# Designing a nanobody against an aminoglycoside acetyltransferase

The target is aminoglycoside N(6')-acetyltransferase type 1 from Alphaproteobacteria, one of a family of enzymes that inactivate aminoglycoside antibiotics. The site spans helices, strands and loops, and mixes hydrophobic side chains with polar and charged ones.

Target sequence: MTGSDEVVIREASKEDASLWCHLRLGLWSGDGRDAHGEAIARMLADREKGAGRTAFLAFVEGAACAFIELSLRQDYVNGCDTSPVAFIEGISVAEDFRRRGLAKALIEAACDWARSRGCTEIASDAALSNHTSHRMHLASGFEETERVVYFRRWV

Starting nanobody: QVQLQESGGGLVQAGGSLRLSCAASGYNFDDLDLAWYRQAPGKEREFVAAIDDDGDTEYADSVKGRFTISRDNAKNTVYLQMNSLKPEDTAVYYCAAILTANIFGDPYWGQGTQVTVSS

This is the structural model for those sequences.
């Protein structure tokens, strides 16, 4: 048994937009509700066009409490050997629901999605200075592959 | 919107001590993981110490036994006690916060406070 609480992980739909927007606001509170609503609408539209985007939501006893957002990346992805690869664009678990294995369950759903799309790799990245993210990636079964420096010149 | 304000930096002689403070606002402090980073001129920003929402700590090898991170949730403040300071500890020290809900997320950063250790 997985415990007494009912946990449901499923792909997000249009009907989830309000709940999903609420979760995003808790995570990225610097952006307004309209900006998050537009981001969700764009992701859903891209998915409808087959652009290789999706999200999964986690529900505990009917309450939406976590999400993961994914893309397929067709081009070269640093540290990967194949193309396309699934890429984790963001993952969030509400504070009150942490330490229940929800992040792991969402990453497993992401891996299943990646396999269904023909991928053998799933990737993520973090800023070089973000030690906490590095630790969380390792704890989630990722391995560090490369460190890169970006340069830009305005033209 | 997490906002972080560091204080307590300054000039100190080698072997001395300083205590840095970082006050956080704009989010529930209990739901933040906190860290200190530092950056010397011409070098990359490097990890110093972290304390999670449960109070568990981690330290860079270069500061273990000399630095102590702590948090006071009642005051929404994270501290870095720096003892036995060395000239190589000279840097701008940055407070960082990560929402515990944001599993892979980028930290919010303070503006930094200068620590200078003279030999």
């Amino acid at each position: 048994m997985t415990g007494s609480d009912e946990v449901v992980i499923r792909e997000a739909s249009k009907e989830d937009a309000s709940l999903w927007c609420h979760l995003r606001l808790g995570l990225w509170s610097g952006d307004g509700r309209d900006a998050h609503g537009e981001a969700i609408a764009r992701m859903l539209a891209d998915r409808e066009k087959g652009a290789g985007r999706t999200a999964f939501l986690a529900f505990v006893e009917g309450a939406a409490c976590a999400f993961i957002e994914l893309s397929l990346r067709q081009d070269y992805v640093n540290g990967c050997d194949t193309s396309p690869v699934a890429f984790i664009e963001g993952i969030s678990v509400a504070e009150d629901f942490r330490r229940r294995g929800l992040a792991k369950a969402l990453i497993e759903a992401a891996c299943d999605w990646a396999r269904s799309r023909g991928c053998t790799e799933i990737a993520s990245d973090a800023a070089l200075s973000n030690h906490t993210s590095h630790r969380m990636h390792l704890a989630s079964g990722f391995e560090e592959t490369e460190r890169v420096v970006y340069f830009r010149r305005w033209v | 919107q997490v906002q972080l304000q560091e204080s307590g930096g300054g000039l100190v002689q080698a072997g001395g001590s300083l205590r840095l403070s970082c006050a956080a606002s704009g989010y529930n402090f209990d739901d933040l993981d906190l860290a200190w980073y530092r950056q010397a001129p011409g070098k990359e920003r490097e990890f110093v110490a972290a304390i999670d929402d449960d109070g568990d700590t981690e330290y860079a090898d270069s500061v273990k036994g000399r630095f102590t991170i702590s948090r006071d949730n009642a005051k929404n403040t994270v501290y870095l006690q720096m003892n036995s300071l060395k000239p190589e500890d000279t840097a701008v020290y940055y407070c960082a916060a990560i929402l515990t809900a944001n599993i892979f997320g980028d930290p919010y950063w303070g503006q930094g406070t200068q620590v200078t250790v003279s030999s």

Every effect on binding described here, like every structure, comes from computation rather than experiment. Residues are numbered sequentially along each chain, not by an antibody scheme. Each candidate is built on and compared with the template, meaning the best design so far.

## CDR3 and CDR1

What happens when the binder's CDR3 takes I98E/L99P?

The pair is predicted to be harmful. In the template, binder Ile98 rests against target Thr132 and binder Leu99 against target Leu27, whereas the candidate cannot be placed reliably. Glutamate adds charge at a packing position and proline restricts the backbone, so either could be responsible.

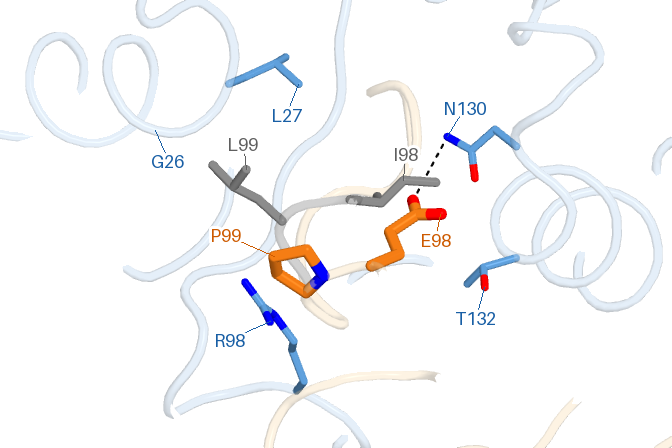
I98E/L99P near target Leu27 and Thr132, with old side chains in gray, new ones in orange and target residues in blue. Here and below, any dashes link polar atoms that lie close in one sampled model; some don't hold up in repeat predictions, and the text doesn't count them.

How does Y27H/I103Y, spanning CDR1 and CDR3, fare?

This candidate is also predicted to be harmful. Binder Tyr27 starts out hydrogen-bonded to target Glu95. Binder Ile103 pairs its backbone with that of target Ile91 and nestles among the target's Ile91, Ser92, Val93 and Ala103. Tyrosine may be too bulky for that space, but with two changes and no dependable pose, the cause stays open.

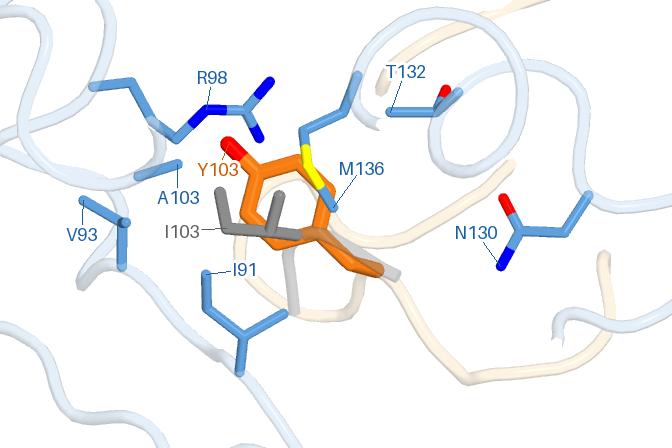
I103Y with target Ile91, Val93, Ala103 and Met136.

What does T100I do in CDR3?

On the starting design, it is predicted to be harmful. Binder Thr100 lies against target Arg98 and hydrogen-bonds to it through the backbone. Isoleucine could in principle do both, yet the candidate's placement is uncertain, so the contacts do not explain the result.

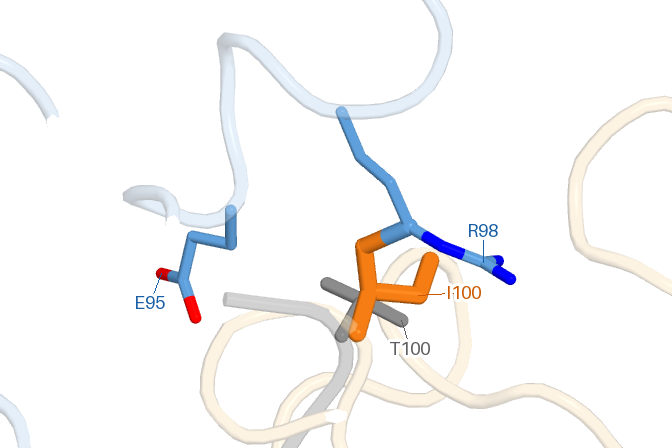
T100I beside target Glu95 and Arg98.

What follows from D31S in CDR1?

The change is predicted to be very helpful, and the candidate becomes the template. Binder Asp31 sits against target Glu95, bringing like charges together. Serine is neutral and forms a hydrogen bond with that same glutamate. Trading repulsion for attraction probably explains the gain.

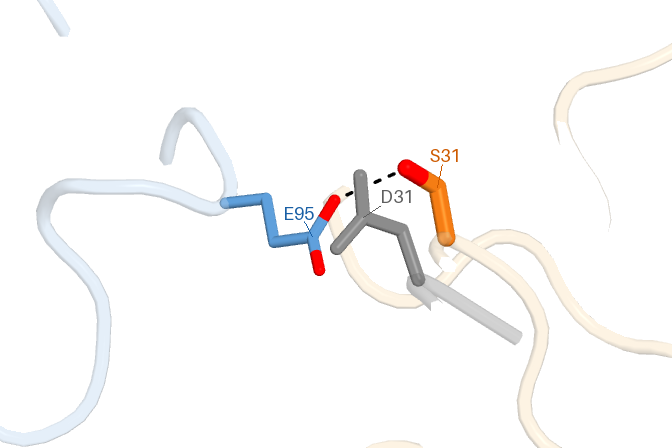
D31S beside target Glu95.

## The target's strand around Ile91

Does I103L, which only moves a side-chain branch, matter?

Here it is predicted to be harmful. Binder Leu103 keeps the backbone bond to target Ile91 and still touches the target's Ile91 and Val93, but loses isoleucine's contacts with target Ser92 and Ala103. In this template, leucine seems to fit less snugly.

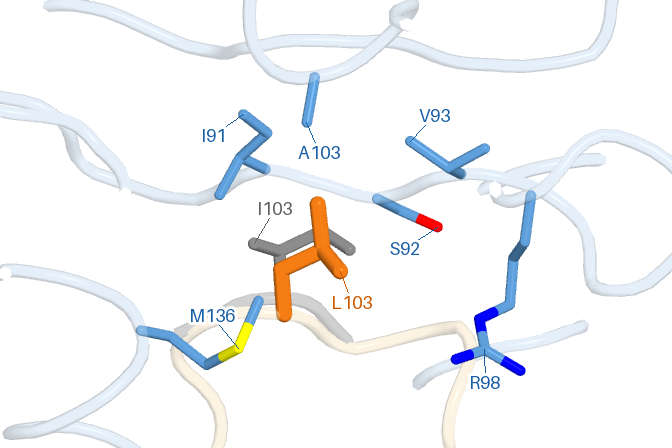
I103L among target Ile91, Ser92, Val93 and Ala103.

And I103A at the same position?

Alanine is predicted to be very harmful, and no reliable pose emerges. A methyl group is unlikely to fill the space that isoleucine occupies between target Ile91, Val93 and Ala103. Since alanine remains capable of backbone hydrogen bonding, the result suggests that side-chain packing is needed too.

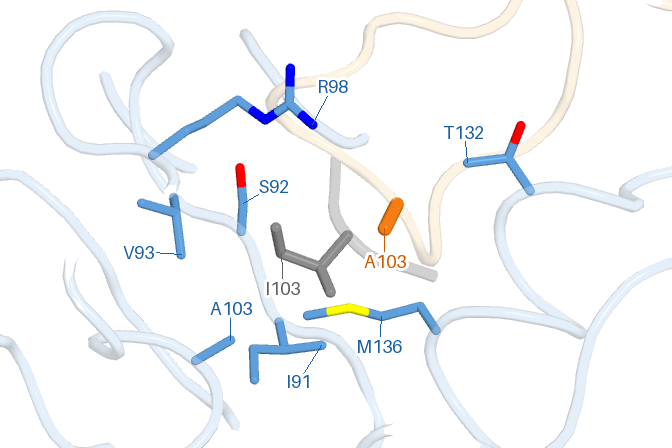
I103A among target Ile91, Val93, Ala103 and Met136.

## The target's surface from Ala127 to Arg135

What comes of lengthening a CDR1 acid with D33E?

This is predicted to be helpful, and it joins D31S in the template. Binder Asp33 has no lasting contact with the target, while Glu33 hydrogen-bonds to target Thr132 and forms a salt bridge with target Arg135. The extra methylene apparently brings the charge within reach. Binder Glu58 stops packing against that arginine, but the balance remains favorable.

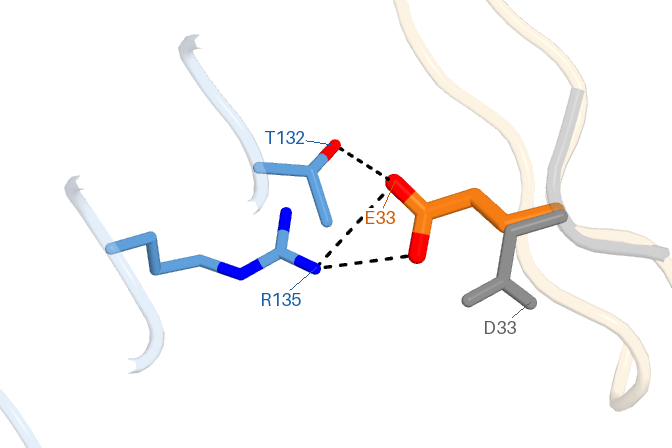
D33E with target Thr132 and Arg135.

How does CDR3 respond to D106H?

The change is predicted to be very harmful. Binder Asp106 only grazes target Ala127 and Asn130, yet the histidine candidate has no trustworthy pose. Such light contacts do not account for so large a loss.

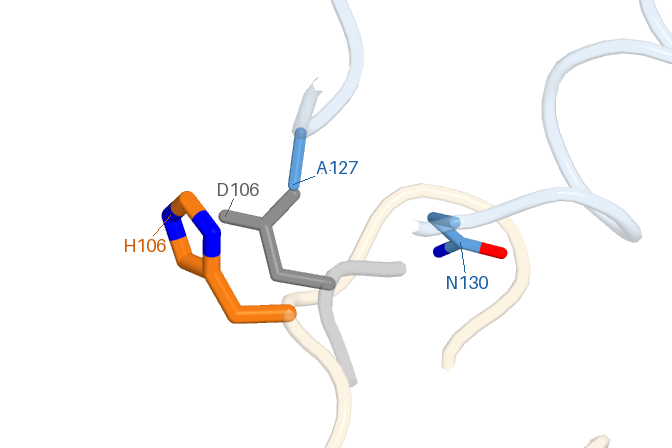
D106H near target Ala127 and Asn130.

Does the smaller side chain of D106S behave differently?

No, it too is predicted to be very harmful, again with an uncertain placement. Bulk alone therefore cannot explain both results. The binder's aspartate may help hold CDR3 in shape, although its contacts with the target cannot establish that.

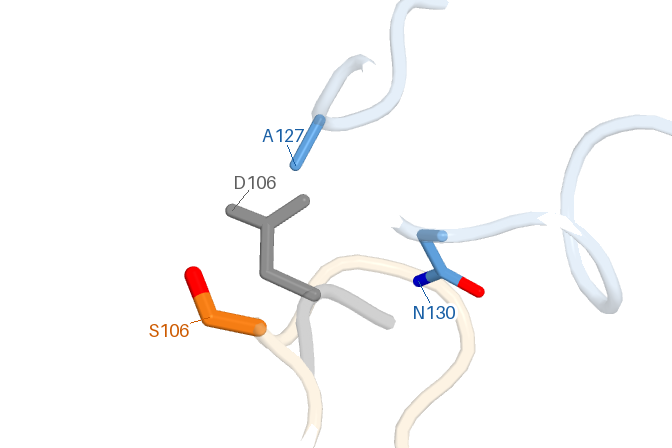
D106S near target Ala127 and Asn130.

## The pocket between strand and helix

What is the effect of F104R in CDR3?

Arginine is predicted to be very harmful. Binder Phe104 sits among target Ile88, Ile91, Met136, His137 and Phe142, with its backbone hydrogen-bonded to target Ser133. The candidate finds no convincing pose, plausibly because this largely hydrophobic pocket suits a charged group poorly.

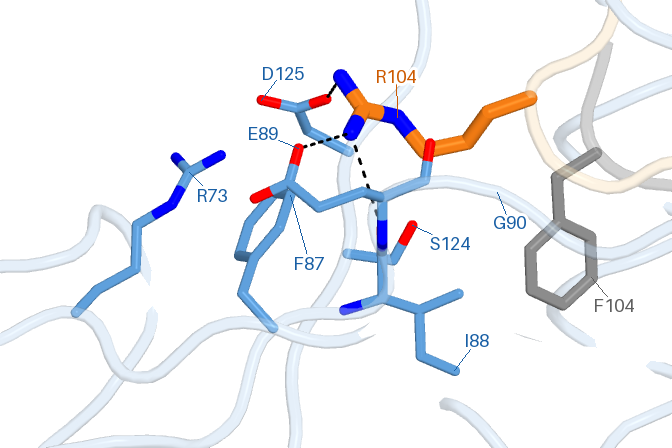
F104R with target Phe87, Ile88, Glu89 and Asp125.

What about F104H, which keeps an aromatic ring?

It is likewise predicted to be very harmful, and its position cannot be settled. Histidine is smaller and more polar than phenylalanine. Taken together, these candidates suggest that the pocket favors a large nonpolar side chain.

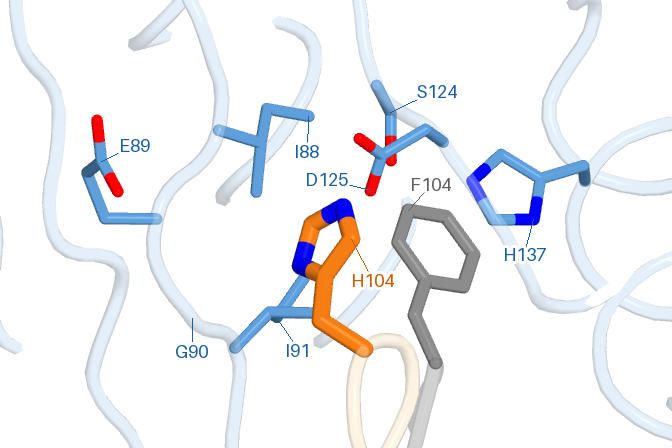
F104H laid onto the template's pose, with target Ile88, Ile91, Ser124 and His137.

What happens when T100I/I103L is made on the current template?

The combination is predicted to be helpful, and both changes are carried forward. Binder Ile100 leans on target Arg98, as threonine does. Binder Leu103 keeps its backbone bond and the packing against target Ile91, Ser92 and Val93, while exchanging target Ala103 for Met136.

The methionine contact may contribute, but neither change can take the credit. Each is predicted to be harmful alone on an earlier template, so the reversal could reflect their pairing or the changes adopted since.

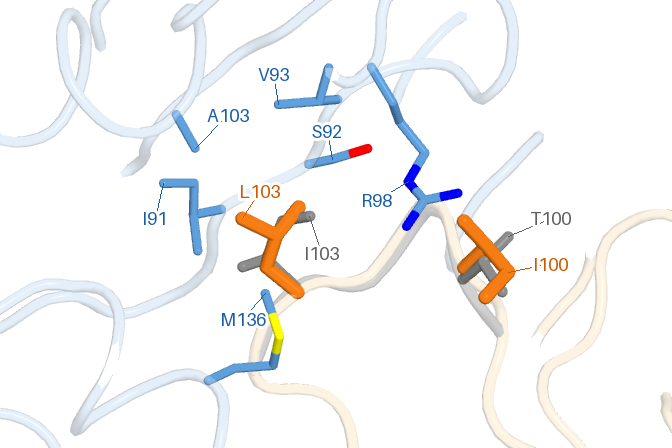
T100I/I103L with target Ile91, Val93, Arg98 and Met136.

## CDR2 and the neighboring loops

How does D30S/D54L, in CDR1 and CDR2, turn out?

It is predicted to be harmful. Binder position 30 makes no persistent target contact as either aspartate or serine. Binder Asp54 forms a salt bridge with target Arg99, whereas leucine merely rests against it. The lost charge pair is the likelier cause, though it is not tested alone.

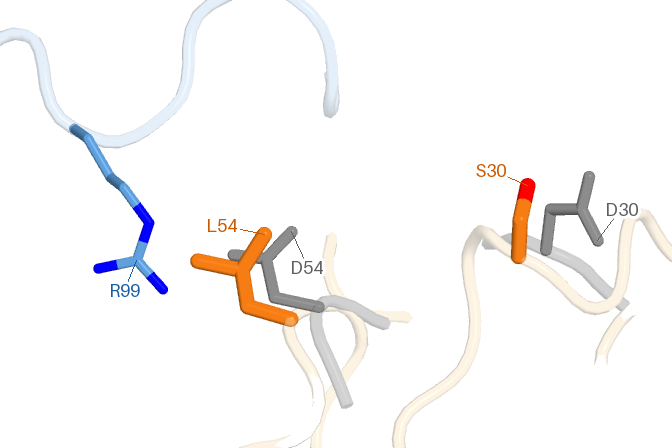
D30S/D54L with target Arg99.

What does I98T do near the start of CDR3?

Threonine is predicted to be harmful here. Both the old and new side chains touch target Thr132, so no lost partner explains the result. The smaller, more polar threonine may simply bury less nonpolar surface.

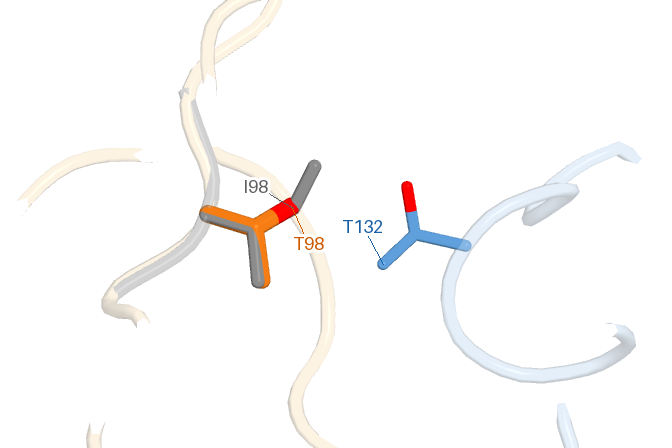
I98T beside target Thr132.

What results from D53N/A101D, in CDR2 and CDR3?

This pair is predicted to be very harmful and yields no reliable pose. Asparagine removes the charge with which binder Asp53 pairs with target Arg98. Binder Ala101 uses its backbone to hydrogen-bond to target Ser92 and Val93, and an aspartate there could crowd the strand or repel nearby target Glu95. These effects cannot be separated.

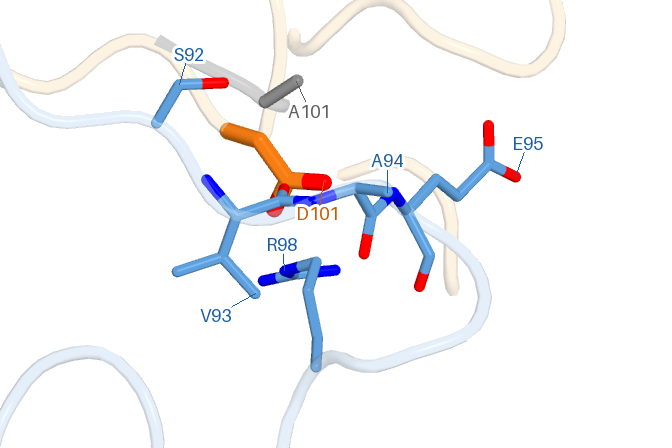
A101D laid onto the template's pose, with target Ser92, Val93, Glu95 and Arg98.

## The CDR3 backbone

How does L99I/L103P compare with the template?

The candidate is predicted to be very harmful, with its placement left in doubt. Proline lacks an amide hydrogen and constrains the loop, so it may break binder Leu103's backbone pairing with target Ile91 as well as its packing. Isoleucine at binder position 99 could also disturb the contact with target Leu27.

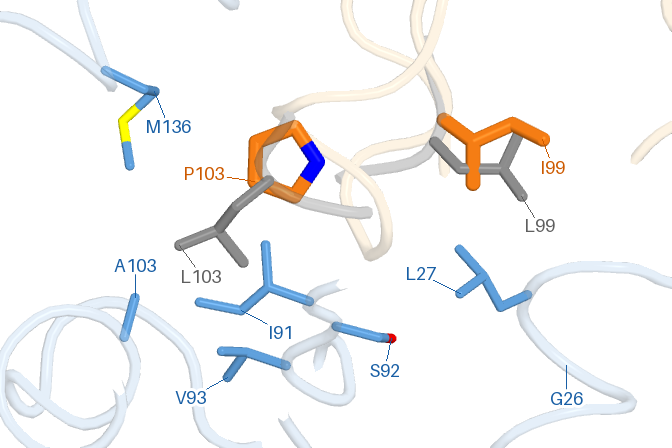
L99I/L103P with target Leu27, Ile91, Val93 and Met136.

What is the outcome of D30G/A101L?

Together the changes are predicted to be very harmful, and no dependable pose results. Binder Asp30 has no stable target partner, while binder Ala101 lies close along target Ser92 and Val93. Leucine may be too large for that approach, although glycine could also loosen CDR1.

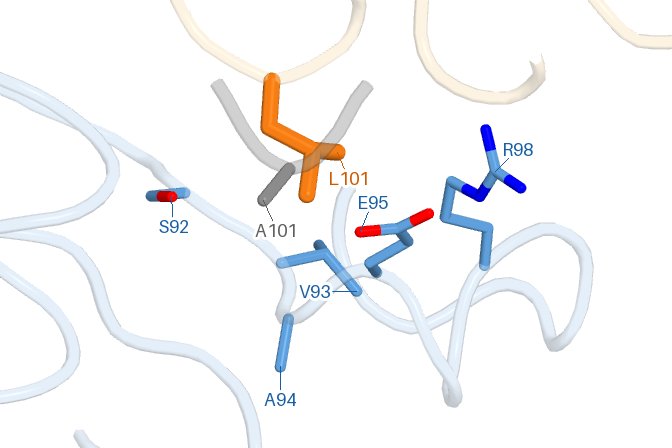
A101L with target Ser92, Val93, Glu95 and Arg98.

## The whole interface

The best design carries D31S/D33E/T100I/I103L and is predicted to bind far better than the starting nanobody.

Final sequence: QVQLQESGGGLVQAGGSLRLSCAASGYNFDSLELAWYRQAPGKEREFVAAIDDDGDTEYADSVKGRFTISRDNAKNTVYLQMNSLKPEDTAVYYCAAILIANLFGDPYWGQGTQVTVSS

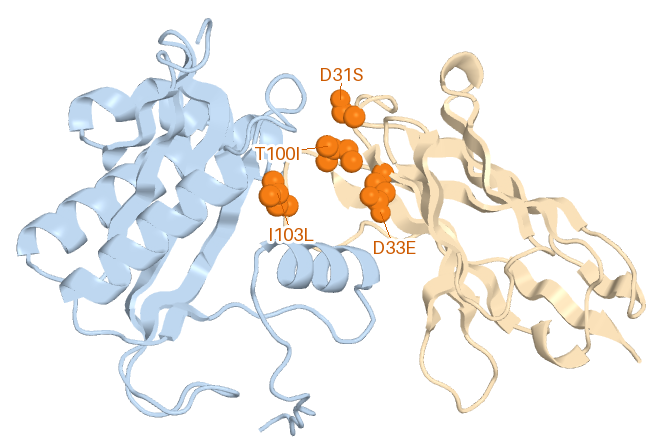
The final complex, with the target in pale blue, the binder in pale orange and the changed side chains as orange spheres.

The predictions favor a CDR3 whose backbone, at binder positions 101 and 103, pairs with the target strand from Ile91 to Val93. They favor phenylalanine at binder position 104 for the hydrophobic pocket and a large aliphatic side chain at 103, where leucine comes out ahead only alongside Ile100 on the later template. Isoleucine is preferred at binder position 98 and aspartate at 106, despite the latter's faint target contact. Binder Leu99 and Ala101 also look worth keeping, though they are changed only in pairs.

Around this core, the predictions favor polar side chains matched to the target's charges: binder Ser31 facing target Glu95, binder Glu33 reaching target Arg135, and probably binder Asp53 and Asp54 opposite target Arg98 and Arg99. They argue against an acid next to target Glu95, a polar or charged replacement for binder Phe104 and a very small side chain at binder position 103. Less certainly, they disfavor proline at binder positions 99 and 103, and extra bulk at 101.